# A nanobody against the toxin MazF

The site on MazF considered here poses a problem of mixed chemistry. A helix rich in acidic side chains, with hydrophobic residues among them, lies beside a loop containing glycine, isoleucine and proline. A binder has to cover the nonpolar surface without stranding the carboxylates, which give up water whenever they are buried. The target comes from a bacterium of the Terrabacteria group, and the binder is a nanobody. All structures and binding changes described here are computed predictions, not experimental observations.

Target sequence: MSRAVLDQGDIVWINFDPQKGHEQKGRRPAVVLSNADANRLLNTRAILCPISNTDKGIPTQPKLDGRTKTQGVVLCDQVRTVDIVARKAEFIEVMPRDILLEVSDIVYSFIEPL

Starting nanobody: QVQLQESGGGLVQAGGSLRLSCATSTHRRRPLMTAWFRQAPGKEREFVAVLTRTGSYTDYANSVKNRFTISRDNAKNTVYLQMNSLKPEDTAVYYCAATFRVLFIFPEELFDNWGQGTQVTVSS

In silico complex, binder last:
Amino acid sequence: MSRAVLDQGDIVWINFDPQKGHEQKGRRPAVVLSNADANRLLNTRAILCPISNTDKGIPTQPKLDGRTKTQGVVLCDQVRTVDIVARKAEFIEVMPRDILLEVSDIVYSFIEPL
Amino acid sequence: QVQLQESGGGLVQAGGSLRLSCATSTHRRRPLMTAWFRQAPGKEREFVAVLTRTGSYTDYANSVKNRFTISRDNAKNTVYLQMNSLKPEDTAVYYCAATFRVLFIFPEELFDNWGQGTQVTVSS
């Protein structure tokens, strides 16, 4: 796990709840949605969506498939900006392009003016 | 724009099967959801089935659950409706529709793009 700069589509381990003594309990996979230009401006932060093993069967949760070691659904409604250095983000793998594009378009649809 | 073209309709006996196709062509963005609706003579257009772009979410009207299956072809921009155990009350014009929104309920007015329809007739 040695990627110095996170890029859009990277699946990472990250601690969303960095309470002392609970680092493993708070660690979850997440996908980076912010692109390279945004990441340079965000410095130590990135825009992510968590990935959950709990599949609620709703349309905002695209499923990962056998192309990744990471399993679960992407929680597009839980997009957030987090400090990836402070939360000790660790690269896992890259999300397949088609799933990434669906995730990105779902998030966009939440903020697209109607 | 999104252009939608249905095919595969026809006449079939009750208990039979039919597969409808919806070919999708688009300039840039692909729809997030594609759905089938149907309209019987003298009735309002009603929701039948929907799926998301990658197919990870599907939903069905109660009247067609376990008889109809919506799917897509990974190699093509085509959505299918496999209709099994057909009944006379399934007789209708079937429409393909698409939206760039993520929906949890499927009223027809929330779908922006429509095909021209294909007739399905189920005889006794």

Residues are numbered sequentially along each chain, with no antibody numbering scheme. Every mutation is in the binder, and each trial is compared with the parent, the best design up to that point.

## Trial 1: L103→D

The binder's L103, in CDR3, only grazes the target's P59. With aspartate there, the design is predicted to bind much more weakly, and no reliable pose emerges. So slight a contact hardly explains the loss, but a charge beside the nonpolar loop may be costly, or the leucine may help shape CDR3.

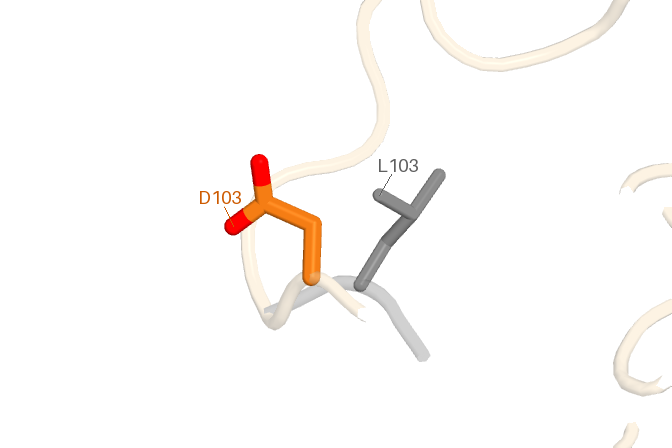
L103→D laid onto the parent's pose, with the old side chain gray and the new one orange; target residues, blue in these close-ups, are too distant to be drawn here. Throughout, dashed lines are the polar contacts of just the one model drawn; the text follows the consensus of the predictions, so the two can differ.

## Trial 2: R53→I

In CDR2, R53 forms a salt bridge with the target's D105 and lies against its E102, to which it also donates a backbone hydrogen bond. The predicted effect of isoleucine is strongly negative, leaving the binder's placement uncertain. A branched hydrocarbon probably deprives the two carboxylates of water while offering no polar group in return.

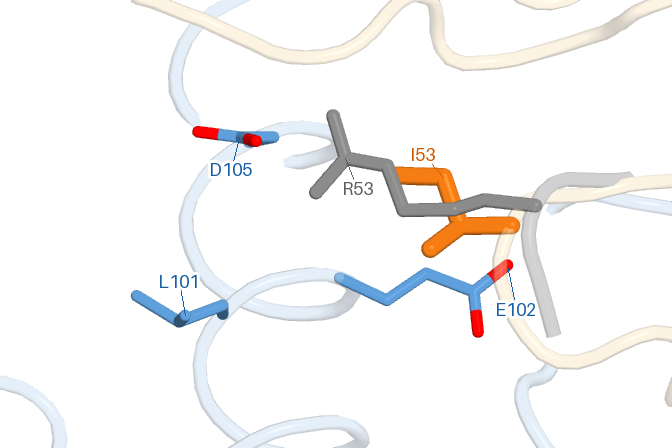
R53→I beside the target's L101, E102 and D105.

## Trial 3: R29→K

R29, in CDR1, rests against the target's Y108 and pairs with its E112. The lysine variant is predicted to bind more tightly and becomes the parent. K29 keeps the positive charge but only brushes Y108 and shows no salt bridge, while the binder's R53 loses its backbone hydrogen bond to the target's E102. These contacts do not explain the gain.

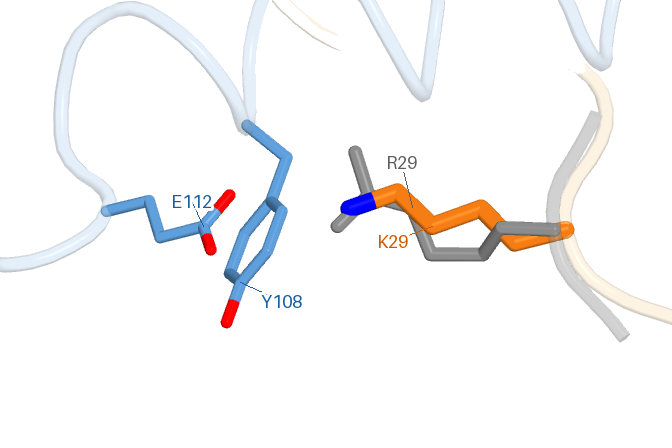
R29→K with the target's Y108 and E112.

## Trial 4: Y57→D

The ring of Y57, in CDR2, covers the target's G57, I58 and P59. Aspartate has a large negative predicted effect, and the complex has no dependable structure. A short, charged side chain is presumably a poor substitute for a broad ring on this largely nonpolar stretch.

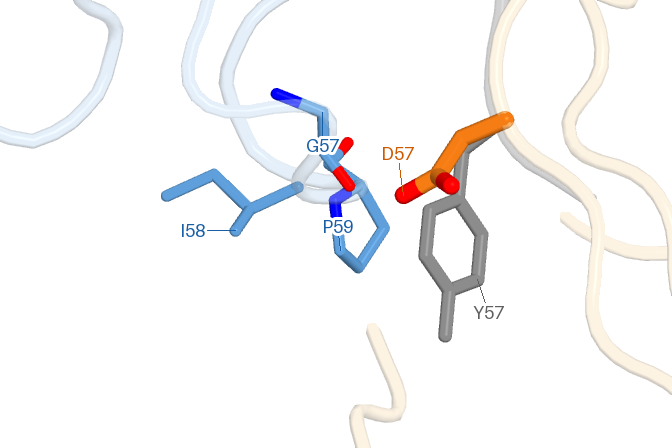
Y57→D on the parent's pose, with the target's G57, I58 and P59.

## Trial 5: S56→R

S56, also in CDR2, makes glancing contact with the target's P62 and K63. Predicted binding is far weaker with arginine, and no convincing pose is found. The long side chain may lack room, and its charge could be repelled by that lysine.

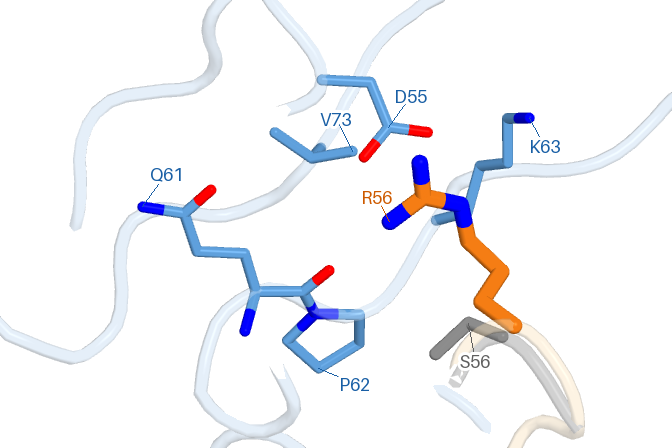
S56→R on the parent's pose, near the target's Q61, P62 and K63.

## Trial 6: T54→G + Y57→D

The CDR2 residue T54 sits against the target's E102 and hydrogen-bonds to it through both backbone and side chain, while Y57 covers the target's G57 to P59. The pair has a strongly negative predicted effect and yields no trustworthy complex. Glycine removes a hydroxyl suited to a carboxylate, but Y57→D is already very damaging alone, so the cost of T54→G cannot be judged.

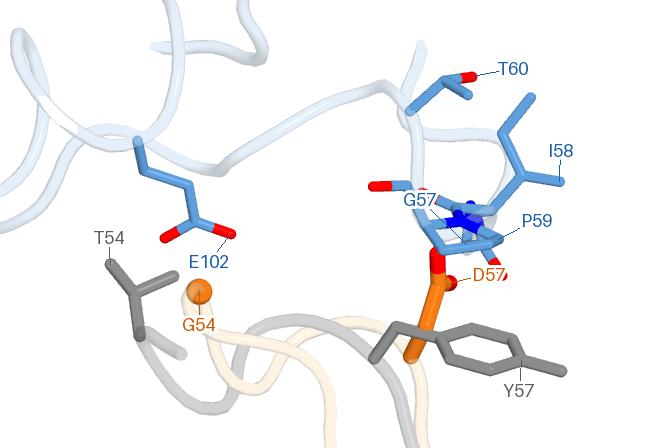
T54→G + Y57→D on the parent's pose, with the target's G57 to T60 and E102.

## Trial 7: L32→F

L32, in CDR1, meets the target's helix at D105 and I106. The phenylalanine variant is predicted to bind far more weakly, with no settled position on the target. Both side chains are hydrophobic, so the likely difficulty is fitting a larger, rigid ring against the helix.

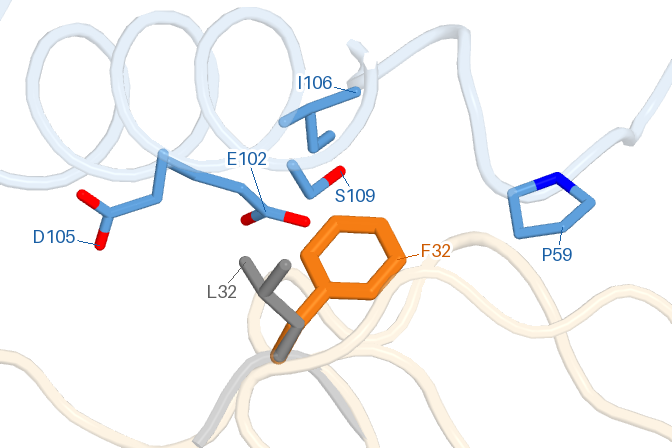
L32→F on the parent's pose, among the target's P59, E102, D105, I106 and S109.

## Trial 8: S56→L

Leucine replaces the serine that lightly contacts the target's P62 and K63. The predicted effect is sharply negative, and the pose is again unresolved. Since a neutral side chain fares as badly as arginine, bulk or the loss of the serine hydroxyl is a better common explanation than charge.

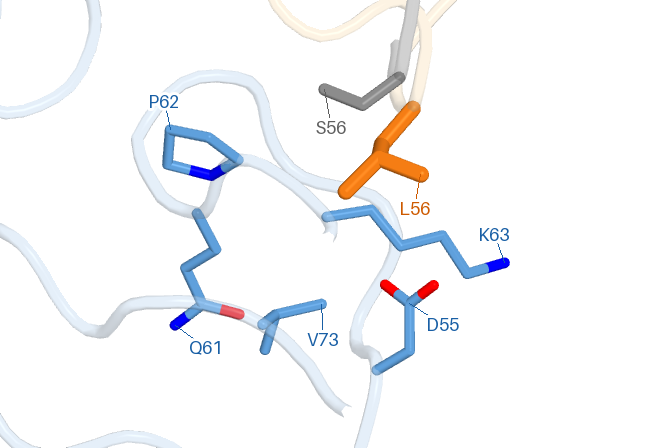
S56→L on the parent's pose, near the target's Q61, P62 and K63.

## Trial 9: Y57→E + V102→M

Y57 lies along the target's G57 to P59, and V102, in CDR3, bridges the target's loop and helix by touching P59 and I106. Together the mutations are predicted to weaken binding greatly, and no credible arrangement remains. Glutamate may repeat the problem of aspartate, and methionine may crowd the valine's space, but neither is tested alone.

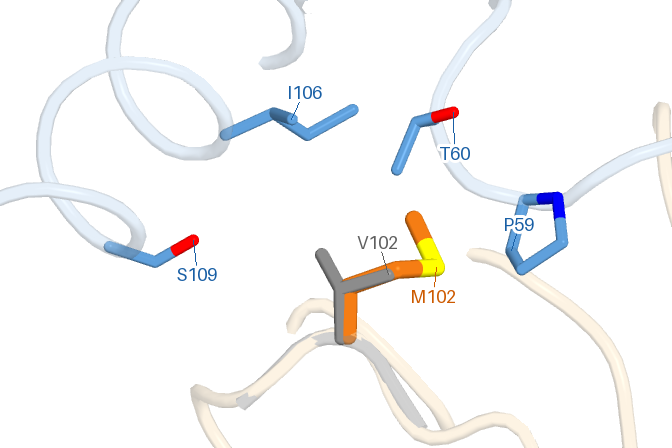
V102→M on the parent's pose, with the target's P59, T60, I106 and S109.

## Trial 10: F104→L

F104, in CDR3, spans the target's I58, P59 and T60. Leucine has an essentially neutral predicted effect, and the parent is retained. L104 reaches only P59, but the binder's V102 picks up a contact with the target's T60, which may offset the smaller side chain.

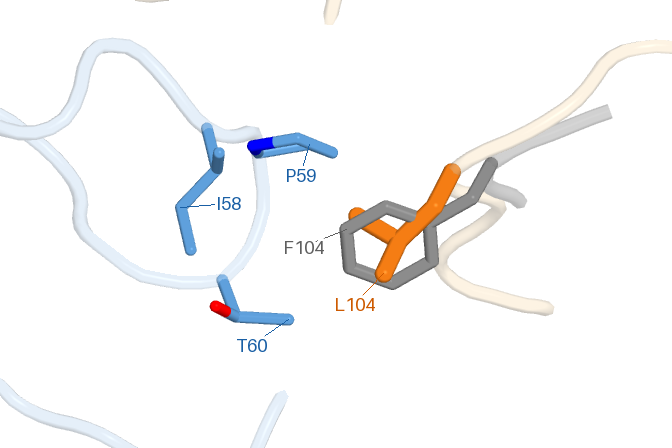
F104→L against the target's I58, P59 and T60.

## Trial 11: Y57→I

Isoleucine takes the place of the tyrosine ring over the target's G57, I58 and P59. The design is predicted to bind much more weakly and cannot be placed with confidence. Hydrophobicity alone seems insufficient here, perhaps because a branched side chain cannot present a flat face to the loop.

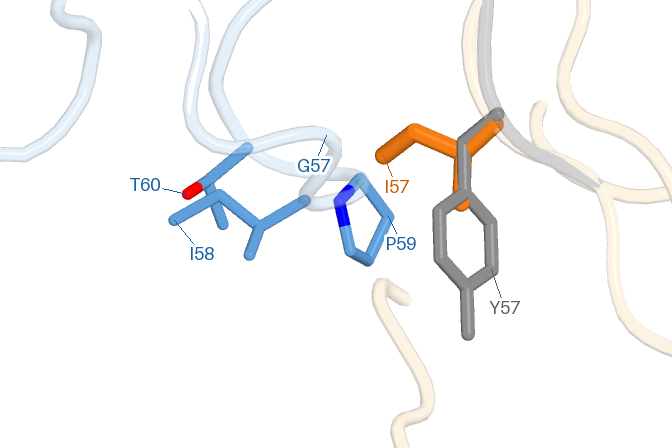
Y57→I on the parent's pose, with the target's G57 to T60.

## Trial 12: Y57→R + F104→L

These mutations replace two rings on the same target loop, Y57 over G57 to P59 and F104 over I58 to T60. Their predicted effect is heavily negative, with no well-defined complex. Because F104→L alone is neutral in this parent, arginine is the likelier cause, although losing both rings could compound the damage.

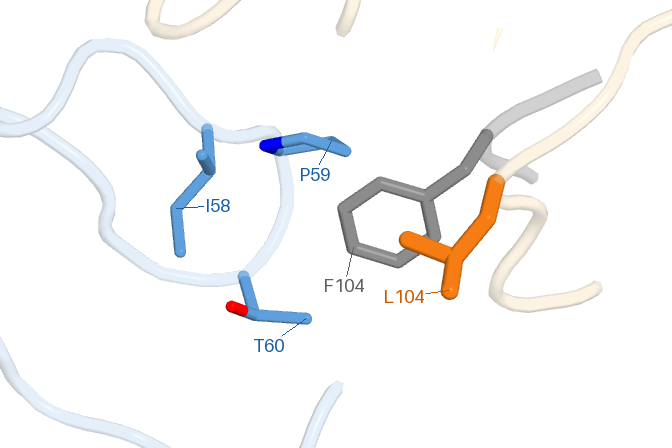
F104→L on the parent's pose, with the target's I58, P59 and T60.

## Trial 13: L32→I

The leucine touching the target's D105 and I106 is exchanged for its isomer. Predicted binding becomes far weaker, and no reliable binding mode appears. Isoleucine has the same volume but branches closer to the backbone. Taken with the phenylalanine result, this suggests that the position selects for leucine's particular shape.

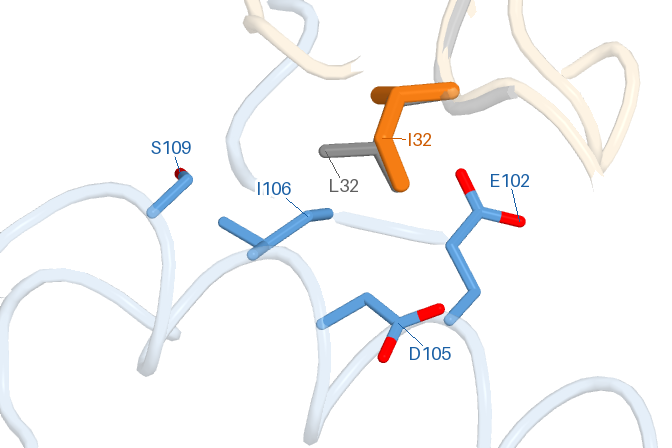
L32→I on the parent's pose, beside the target's E102, D105, I106 and S109.

## Trial 14: R53→Q

In the current parent, R53 lies against the target's E102 and forms a salt bridge with its D105. The predicted effect of glutamine is positive, and the mutation is carried forward with K29.

Q53 hydrogen-bonds to D105 and to the backbone of E102, stays in contact with that glutamate, and restores the bond from its own backbone to it. Elsewhere, the binder's R30 now touches the target's L101 and takes over the salt bridge with D105. The binder's S56 gains a hydrogen bond to the backbone of the target's K63, while F104 loses contact with the target's T60. Unlike isoleucine, an amide can satisfy the helix's polar groups, and it may also leave room for R30 to supply the charge.

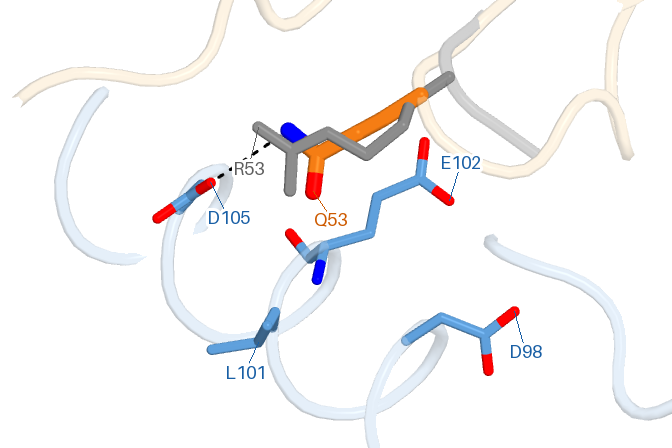
R53→Q with the target's D98, L101, E102 and D105.

## Trial 15: Y57→L

Y57 still covers the target's G57, I58 and P59 in the new parent. With leucine, the nanobody is predicted to bind much more weakly. L57 touches the same residues, but the binder's M33 and T52 lose the target's P59, and S56 loses its bond to the target's K63 backbone. The ring may therefore help seat its neighbors as well as making its own contacts.

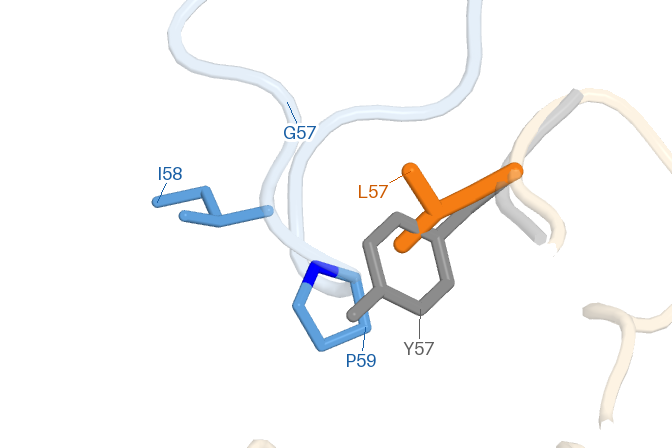
Y57→L against the target's G57, I58 and P59.

## Trial 16: Y57→F

This mutation removes only the hydroxyl from the ring that lies over the target's G57 to P59. Predicted binding is about the same, so tyrosine stays. F57 preserves those contacts. Set beside the other substitutions here, the result points to the aromatic ring as the important feature, with little contribution from the hydroxyl.

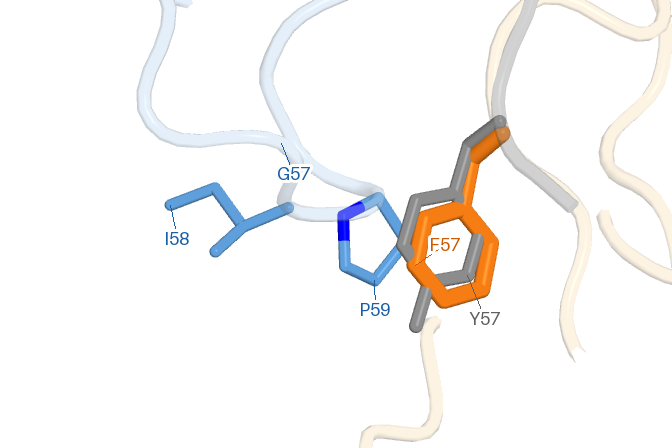
Y57→F against the target's G57, I58 and P59.

## Trial 17: T52→M

T52, in CDR2, touches the target's P59. Methionine has a large negative predicted effect, and the complex loses any dependable pose. The longer side chain probably cannot fit where the target's loop approaches its helix.

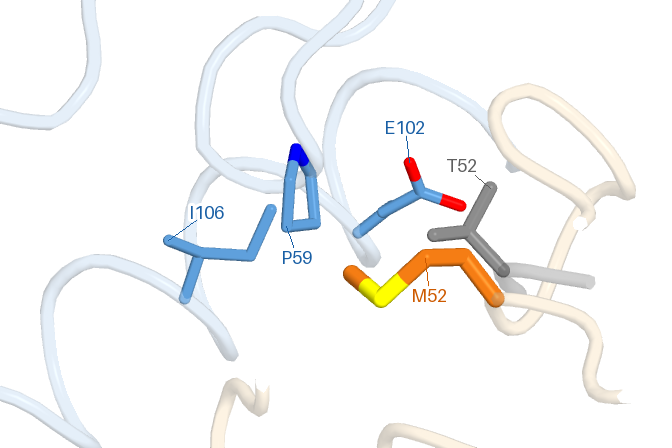
T52→M with the target's P59, E102 and I106.

## Trial 18: F104→L

The mutation from trial 10 is now made in the Q53 parent, where F104 contacts the target's I58 and P59. This time the design is predicted to bind far more weakly. L104 again touches only P59, and no new contact appears elsewhere to compensate. That may be part of the reason, though the contacts do not fully account for so large a difference. A mutation that is neutral in one parent need not be neutral in another.

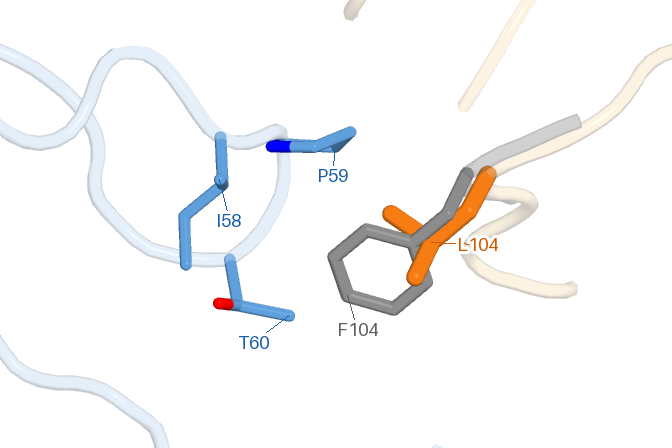
F104→L with the target's I58, P59 and T60.

## Trial 19: T52→S + F106→Y

T52 rests against the target's P59, whereas the binder's F106, in CDR3, has no persistent contact with the target. The double mutant is predicted to bind more tightly and becomes the parent. S52 just reaches the target's E102, Y106 makes no stable contact, and the binder's M33 loses the target's P59. The contacts offer no clear explanation. Serine might relieve crowding, or tyrosine might influence the shape of CDR3, but neither can be credited separately.

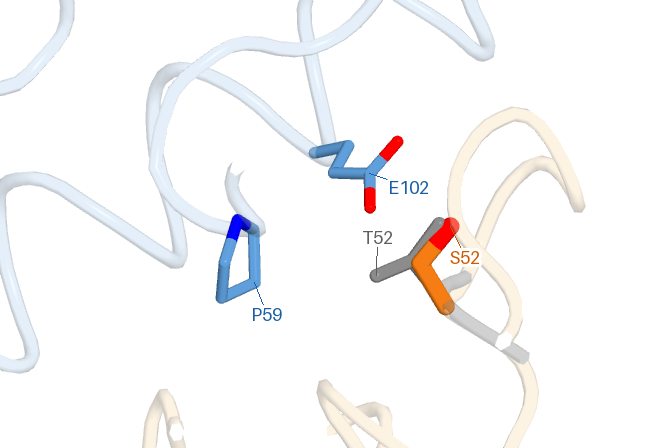
T52→S with the target's P59 and E102.

## The resulting design

The best design overall carries R29→K + T52→S + R53→Q + F106→Y. It is predicted to bind much more tightly than the starting nanobody, with moderate confidence in the modelled interface. In this complex, the binder's K29 does form a salt bridge with the target's E112, and F104 again reaches the target's T60.

Final nanobody: QVQLQESGGGLVQAGGSLRLSCATSTHRKRPLMTAWFRQAPGKEREFVAVLSQTGSYTDYANSVKNRFTISRDNAKNTVYLQMNSLKPEDTAVYYCAATFRVLFIYPEELFDNWGQGTQVTVSS

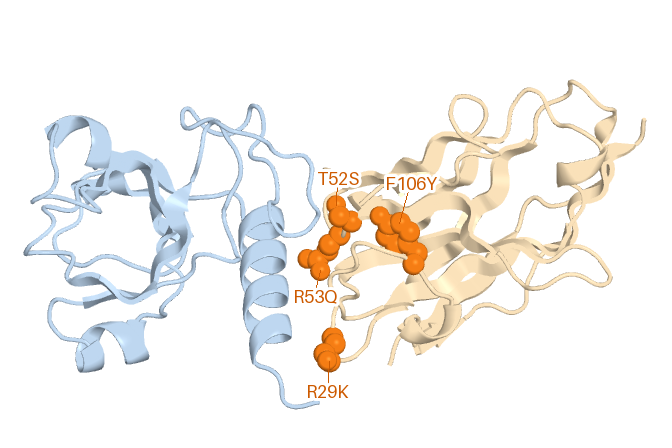
The whole final complex, with the target pale blue, the binder pale orange and the side chains that differ from the start as orange spheres.

## What this target wants from a binder

Over the target's G57 to T60 loop, the predictions favor aromatic rings. Binder position 57 accepts tyrosine or phenylalanine, and position 104 is safest as phenylalanine. The binder's V102 links this loop to the target's I106, while L32 meets the helix with a shape that neither isoleucine nor phenylalanine replaces.

Along the acidic helix, the predictions favor hydrogen-bonding groups with positive charges nearby. The binder's Q53 engages the target's E102 and D105, and T54 bonds to E102 while touching the target's D98 and I99. Salt bridges run from the binder's R30 to the target's D105 and from K29 to the target's E112. Small hydroxyl-bearing residues suit binder positions 52 and 56, the latter bonding to the backbone of the target's K63.

The changes to avoid in the binder, on these predictions, are nonaromatic residues at 57, larger side chains at 52 or 56, a branched hydrocarbon at 53 and an acid at 103. Even conservative mutations need checking in the parent that will carry them.